A tryptophan stands out at one end of the binding site on the target, a YafQ family toxin from a Serratia type II toxin-antitoxin system. The site is mostly helical, with contributions from loops and a strand.

Target sequence: MDYTSRFDKDWARYDKTGRHDMSLIQTVSALLVARQMIPAEYLDHPLTGEWSDNREMHLGGDFLLVYKIYEEKDLIMLVALGTHAELFK

Starting minibinder: SYERRMARNRRIARRILRFLRSPGLSVSSVPSEELLRLYVRGFADTDDEEAISTIVRLVYELQ

Predicted structure:
Amino acid sequence: MDYTSRFDKDWARYDKTGRHDMSLIQTVSALLVARQMIPAEYLDHPLTGEWSDNREMHLGGDFLLVYKIYEEKDLIMLVALGTHAELFK
Amino acid sequence: SYERRMARNRRIARRILRFLRSPGLSVSSVPSEELLRLYVRGFADTDDEEAISTIVRLVYELQ
């Protein structure tokens, strides 16, 4: 599992606000790498359009995790973090 | 052999620690043992509970 520079910048921005549970990202990352079922409340689903090949989860409210699974089964990439408006302008 | 297996287990534990300490995932608290076992299961690609427990112990020791 790895992450993009965009994800890293997004993470740092939201961590500074203190309004979000950033530890939840560790929780869902562990589920992803272990190939465990994602709880239904996260609304995990594929994206379309310019984000095709990406998936998103809802981490509570308007707080979204975008990630991608590469064909090589050992790599899950954390791509972006943010609100619907920020990610899908 | 035991020595090769333990060397591999330490490498996996160090990979997990490096991942958890990366800026984009670093948090103020260490993951719970339950969560850490999931990371080990994924990184080691194993369902062997004894191996998982060994690697979890190594993560805590190397921390």
């Amino acid at each position: 599992m790895d992450y993009t520079s965009r994800f890293d910048k997004d993470w740092a921005r939201y961590d500074k606000t203190g309004r979000h549970d950033m530890s939840l990202i560790q929780t869902v990352s562990a589920l992803l790498v272990a190939r465990q079922m994602i709880p239904a409340e996260y609304l995990d689903h594929p994206l379309t359009g310019e984000w095709s090949d990406n998936r998103e989860m809802h981490l509570g409210g308007d707080f979204l995790l975008v990630y991608k699974i590469y064909e090589e089964k050992d790599l899950i990439m954390l791509v972006a973090l943010g609100t619907h408006a920020e990610l899908f302008k | 052999s035991y020595e090769r297996r333990m060397a591999r287990n330490r490498r996996i534990a160090r990979r997990i620690l490096r991942f958890l300490r990366s800026p984009g995932l670093s948090v103020s608290s260490v993951p719970s043992e339950e969560l850490l076992r999931l990371y080990v299961r994924g990184f080691a690609d194993t369902d062997d509970e004894e191996a998982i427990s060994t690697i979890v112990r190594l993560v805590y020791e190397l921390q």

Every structure and every effect on binding here is a computed prediction, not a measurement. Each variant mutates the best binder so far, called the reference, and is compared with it.

## Variant 1

Are S22D and L35F likely to harm binding?

Result: Yes, severe harm is predicted. In the reference, binder Ser22 rests against target Tyr3, and binder Leu35 against target Gln26, Thr27 and Ala30. The variant cannot be placed reliably, perhaps because of the added charge or bulk.

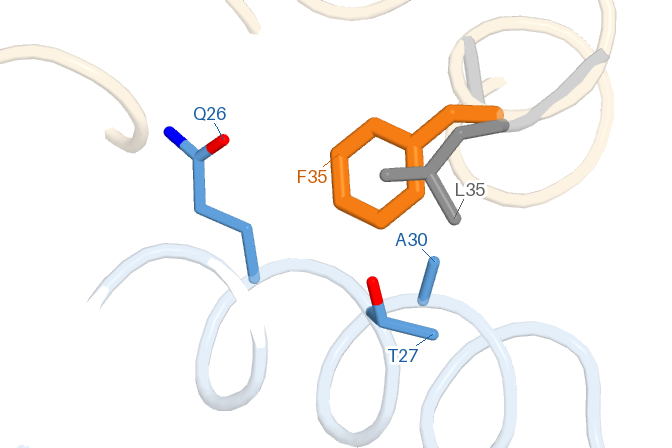
L35F on the reference pose, with the old side chain gray, the new one orange and target Gln26, Thr27 and Ala30 blue. Dashes in these pictures mark polar contacts in a single prediction; only those that persist from model to model count as bonds in the text.

## Variant 2

True or false: the G24V, L25F variant and the reference bind about equally?

Result: False; it is predicted to bind better and becomes the reference. Binder Val24 trades glycine's backbone hydrogen bonds to target Asp8 and Trp11 for packing against Tyr3, Phe7 and Trp11. Binder Phe25 keeps target Leu78 but shifts from Phe7, Ile25 and Gln26 to Met1, Tyr3 and Ser29. Covering more aromatic surface plausibly helps, though neither mutation is tested alone.

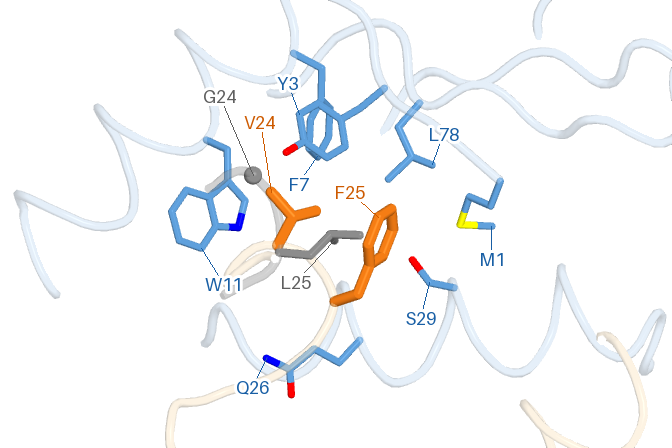
G24V and L25F beside target Tyr3, Phe7, Trp11 and Leu78.

## Variant 3

Do F25N, V27M and L35E improve binding, or are they a liability?

Result: They are a major predicted liability, leaving no dependable pose. Binder Phe25 and Leu35 turn polar, which probably suits their neighbors, target Leu78 and Ala30, poorly. Binder Val27 only grazes target Gln26 beforehand.

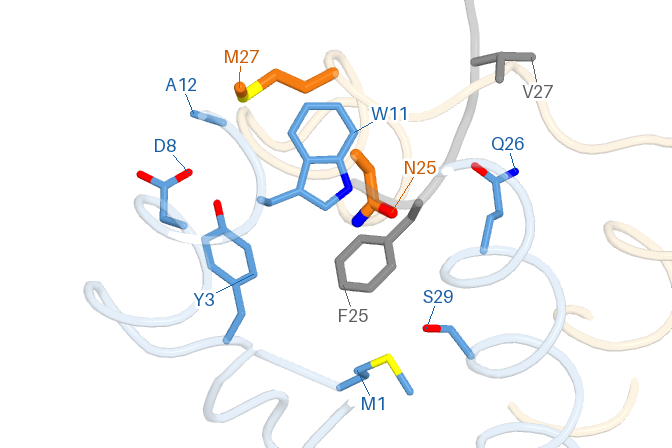
F25N and V27M with target Met1, Tyr3, Gln26 and Ser29.

## Variant 4

Which way does affinity move with V27G and F43Y?

Result: Downward, as modelled, so the reference stays. Binder Gly27 loses a faint contact with target Gln26, while binder Tyr43 keeps target Val33 and adds a hydrogen bond to the Met1 backbone. Binder Pro23 and Phe25 leave target Trp11 and Met1, respectively, but other contacts form, so the cause is unclear.

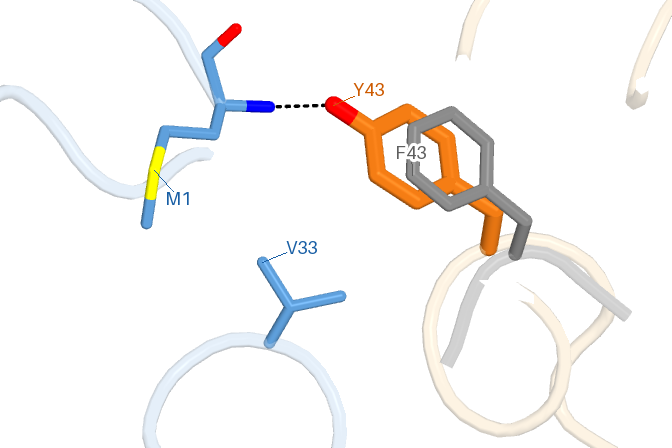
F43Y near target Met1 and Val33.

## Variant 5

Is binding likely to suffer with P23S, V24G, F25Y and L38Q?

Result: Yes, it is expected to suffer greatly, and no credible complex emerges. Binder Pro23 and Val24 normally cover target Trp11, binder Phe25 reaches target Leu78, and binder Leu38 meets target Ala30, Leu31 and Ala34. Smaller or more polar replacements probably erode this nonpolar packing.

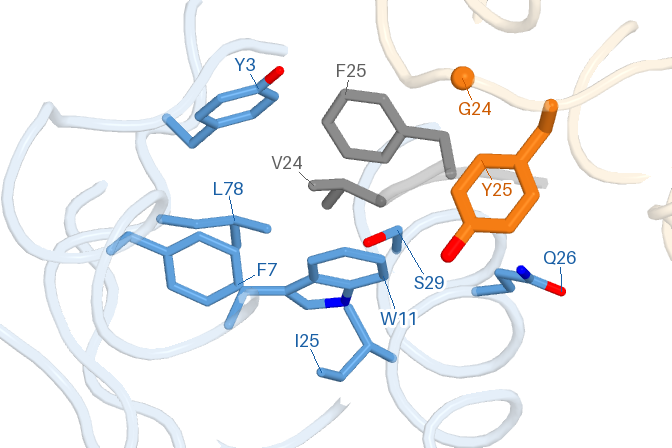
F25Y and V24G on the reference pose, with target Tyr3, Phe7, Trp11 and Leu78.

## Variant 6

True or false: F19Y, V24A, F25I and R41E leave binding about the same?

Result: False; predicted binding is far worse, and the pose is uncertain. Shrinking binder Val24 and Phe25 may leave gaps around target Tyr3. The binder also gains a hydroxyl beside target Met1 and reverses a charge beside target Ala34, so blame cannot be assigned.

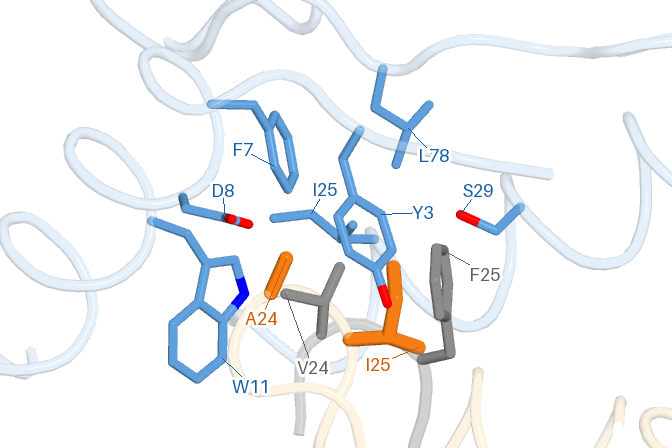
F25I and V24A beside target Tyr3, Phe7, Trp11 and Leu78.

## Variant 7

Are N9R, F19L and F43Y an improvement or a liability?

Result: They improve predicted binding and are carried forward. Binder Leu19 still touches target Met1, while binder Arg9 has no lasting target contact. Binder Tyr43 keeps target Val33, and its hydroxyl allows a hydrogen bond to the Met1 backbone. That bond also appears in the weaker variant 4, so it guarantees no gain.

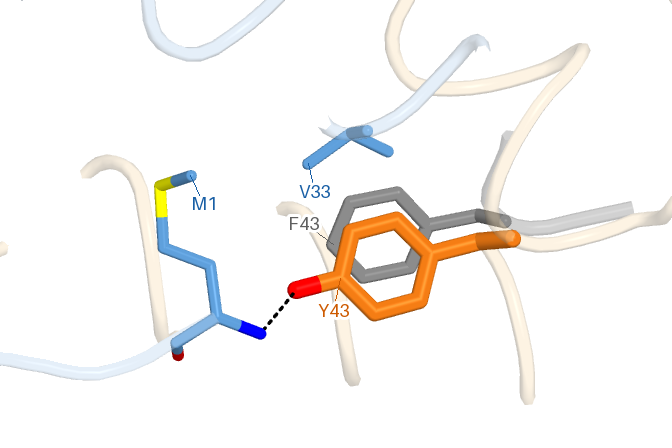
F43Y with target Met1 and Val33.

## Variant 8

Where does affinity go with V24I, F25Y, V30F and Y43F?

Result: Sharply downward in the prediction. Binder Ile24 retains the target's aromatic cluster, binder Tyr25 hydrogen-bonds to target Ser29, and binder Phe30 reaches target Gln26. However, binder positions 43 and 39 lose their hydrogen bonds to the target backbone at Met1 and Gln26, which may outweigh the additions.

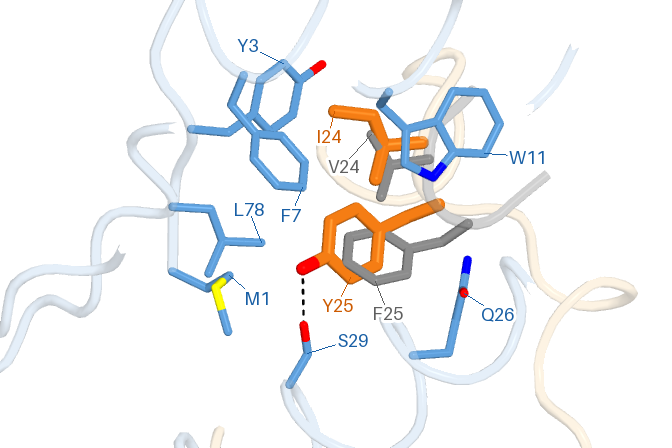
V24I and F25Y among target Tyr3, Phe7, Trp11 and Ser29.

## Variant 9

Are V24H, S29Y, L38W and Y39I likely to be harmful?

Result: Yes, computed binding falls steeply, with no trustworthy pose. Binder Tyr39 normally hydrogen-bonds to the target Gln26 backbone, which isoleucine's side chain cannot do. Binder His24 and Trp38 may also crowd target Trp11 and Ala34, respectively. Binder Ser29 has no stable contact to lose.

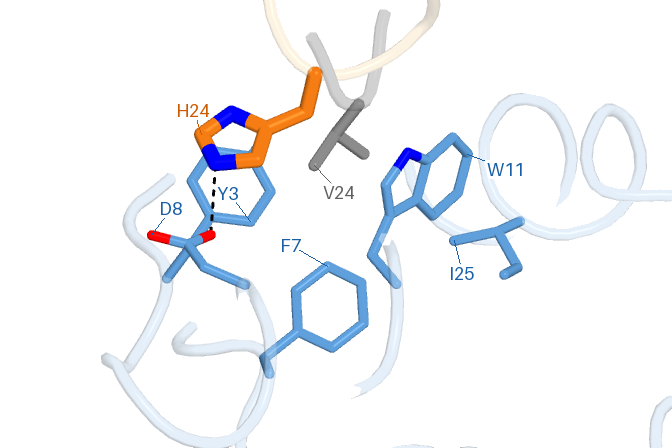
V24H beside target Tyr3, Phe7 and Trp11.

## Variant 10

True or false: the S26A, L38V variant binds about as well as the reference?

Result: False; it is predicted to bind far worse and finds no convincing placement. Binder Ser26 only brushes target Gln26, whereas binder Leu38 lies on target Ala30 and Ala34. Valine, shorter and less suited to helices, may cover those alanines poorly, though S26A could contribute.

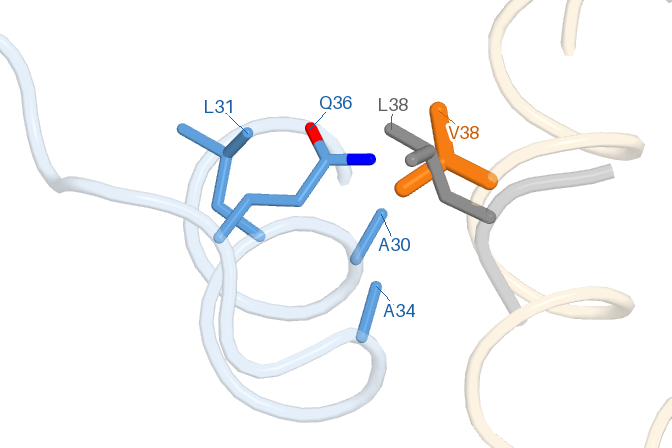
L38V facing target Ala30, Leu31, Ala34 and Gln36.

## Variant 11

Do F25H, V30F, L38G and Y43F help or hinder binding?

Result: They greatly hinder modelled binding, and the pose is unresolved. Binder Gly38 has no side chain for target Ala30 and Ala34, binder Phe43 lacks the hydroxyl for target Met1, and binder His25 brings polarity beside that methionine. Any of these could matter; binder position 30 starts out of contact.

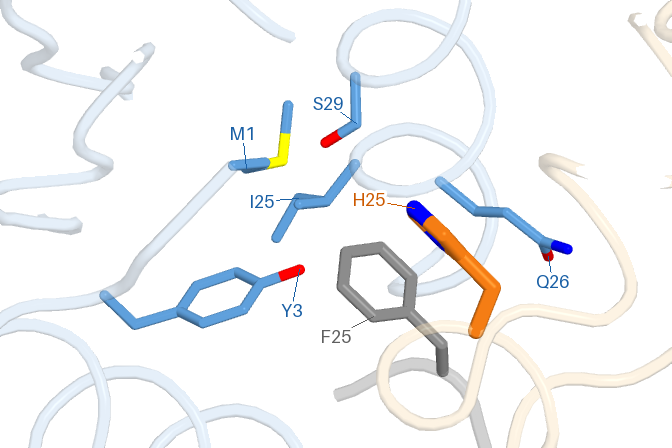
F25H near target Met1, Tyr3 and Ser29.

## Variant 12

In which direction do V27G, V40A, R41A and Y60E move affinity?

Result: Upward, by prediction, making this the reference. Binder Gly27 skims target Gln26, and the other mutated positions make no consistent target contact. The backbone of binder Gly42 gains a hydrogen bond to target Arg35, while binder Tyr39 loses its bond to the target Gln26 backbone. These contacts do not clearly explain the gain.

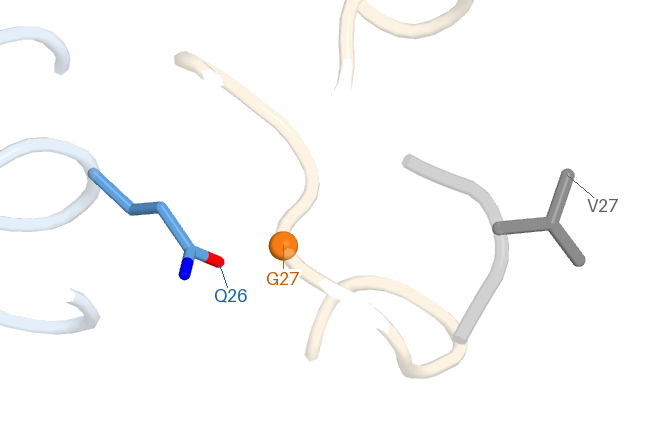
V27G near target Gln26, with the earlier binder laid onto the variant's pose.

## Variant 13

Are V30F and R57E likely to hurt binding?

Result: No, they are predicted to be neutral, and neither is kept. Neither binder position engages the target steadily before or after. Binder Leu35 and Tyr39 lose contact with target Gln26 and Ser29, respectively, at no evident cost.

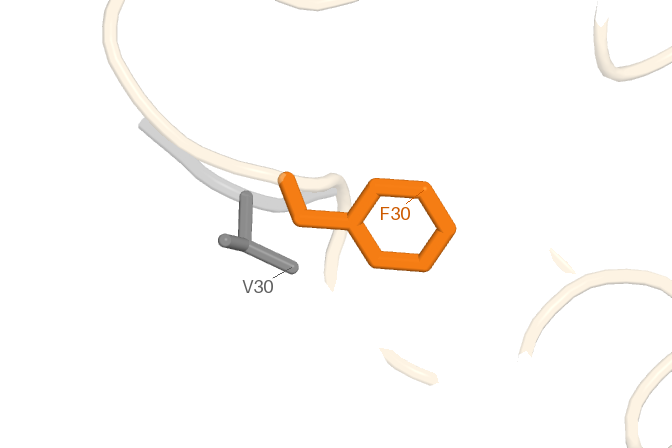
V30F, with no target residue close enough to draw.

## Variant 14

True or false: binding stays about equal with V24G, L38A and Y43F?

Result: False; it is expected to be far weaker, with no reliable pose. The mutations trim the binder side chains that meet the target's aromatic cluster, its Ala30 and Ala34 patch, and its Met1 backbone. The starting binder docks with Gly24, so the combined losses may be what matters.

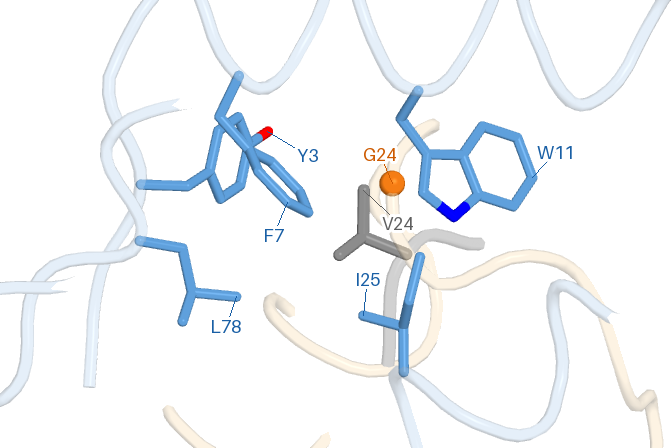
V24G beside target Tyr3, Phe7 and Trp11.

## Variant 15

Do I12V and V30F improve binding, or are they a liability?

Result: They improve computed binding and join the reference. Neither residue holds a target contact, suggesting an indirect effect. Binder Val24 gains a backbone hydrogen bond to target Tyr3 and contact with Asp8, while binder Phe25 swaps target Met1 for Gln26. V30F also appears in the neutral variant 13, but neither mutation is isolated.

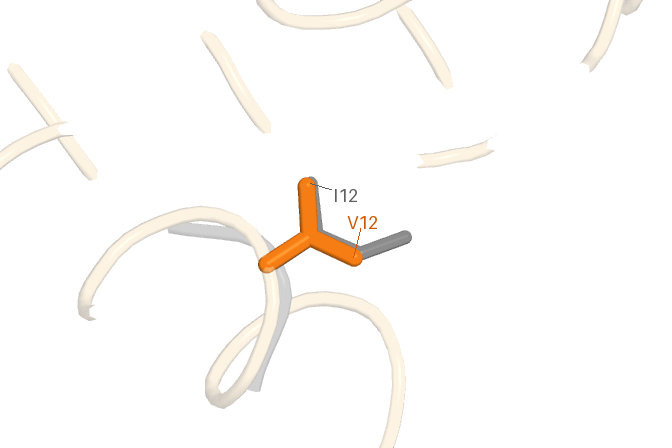
I12V, with no target residue near enough to show.

## Variant 16

Which way do L20S, V24M, L35A and L38Y shift affinity?

Result: Far downward, as predicted. Binder Met24 reaches target Leu78 but loses Asp8, Trp11 and the hydrogen bond to Tyr3. Binder Ala35 scarcely reaches the target helix, and binder Phe25 leaves target Tyr3 and Ser29. Binder Ser20 loses only a faint contact and Tyr38 keeps leucine's partners, so the looser packing elsewhere seems the likelier cause.

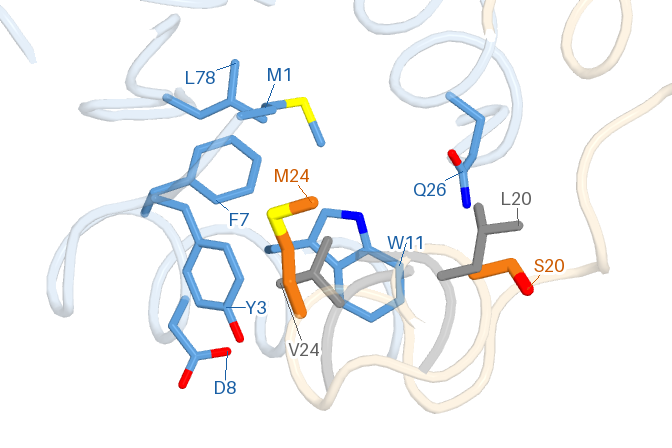
V24M and L20S with target Tyr3, Phe7, Trp11, Gln26 and Leu78.

## What does this target want from a binder?

The best design is variant 15, predicted to bind far better than the start through a confidently modelled interface. It carries N9R, I12V, F19L, G24V, L25F, V27G, V30F, V40A, R41A, F43Y and Y60E.

Final sequence: SYERRMARRRRVARRILRLLRSPVFSGSSFPSEELLRLYAAGYADTDDEEAISTIVRLVEELQ

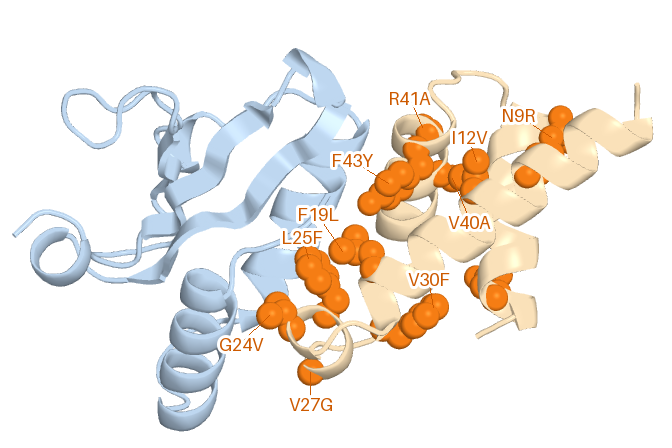
The final complex, with the target pale blue, the binder pale orange and side chains that differ from the start as orange spheres.

The predictions favor a compact, branched valine at binder position 24 against target Tyr3, Phe7 and Trp11, with phenylalanine at binder position 25 spanning target Tyr3, Gln26, Ser29 and Leu78. They favor leucines at binder positions 35 and 38, covering the small side chains around target Ala30.

Binder Tyr39 and Tyr43 combine ring packing on target Val33 with hydrogen bonds to target Gln26 and the Met1 backbone, respectively. At the edges, binder Leu19 touches target Met1, binder Ser22 hydrogen-bonds to target Tyr3, and binder Asp45 forms a salt bridge with target Arg35.

The predictions disfavor shrinking, enlarging or adding polarity to binder Val24, Phe25, Leu35 and Leu38, and removing the hydroxyl of either interface tyrosine. Because mutations always come in groups here, these preferences are inferences from recurring patterns.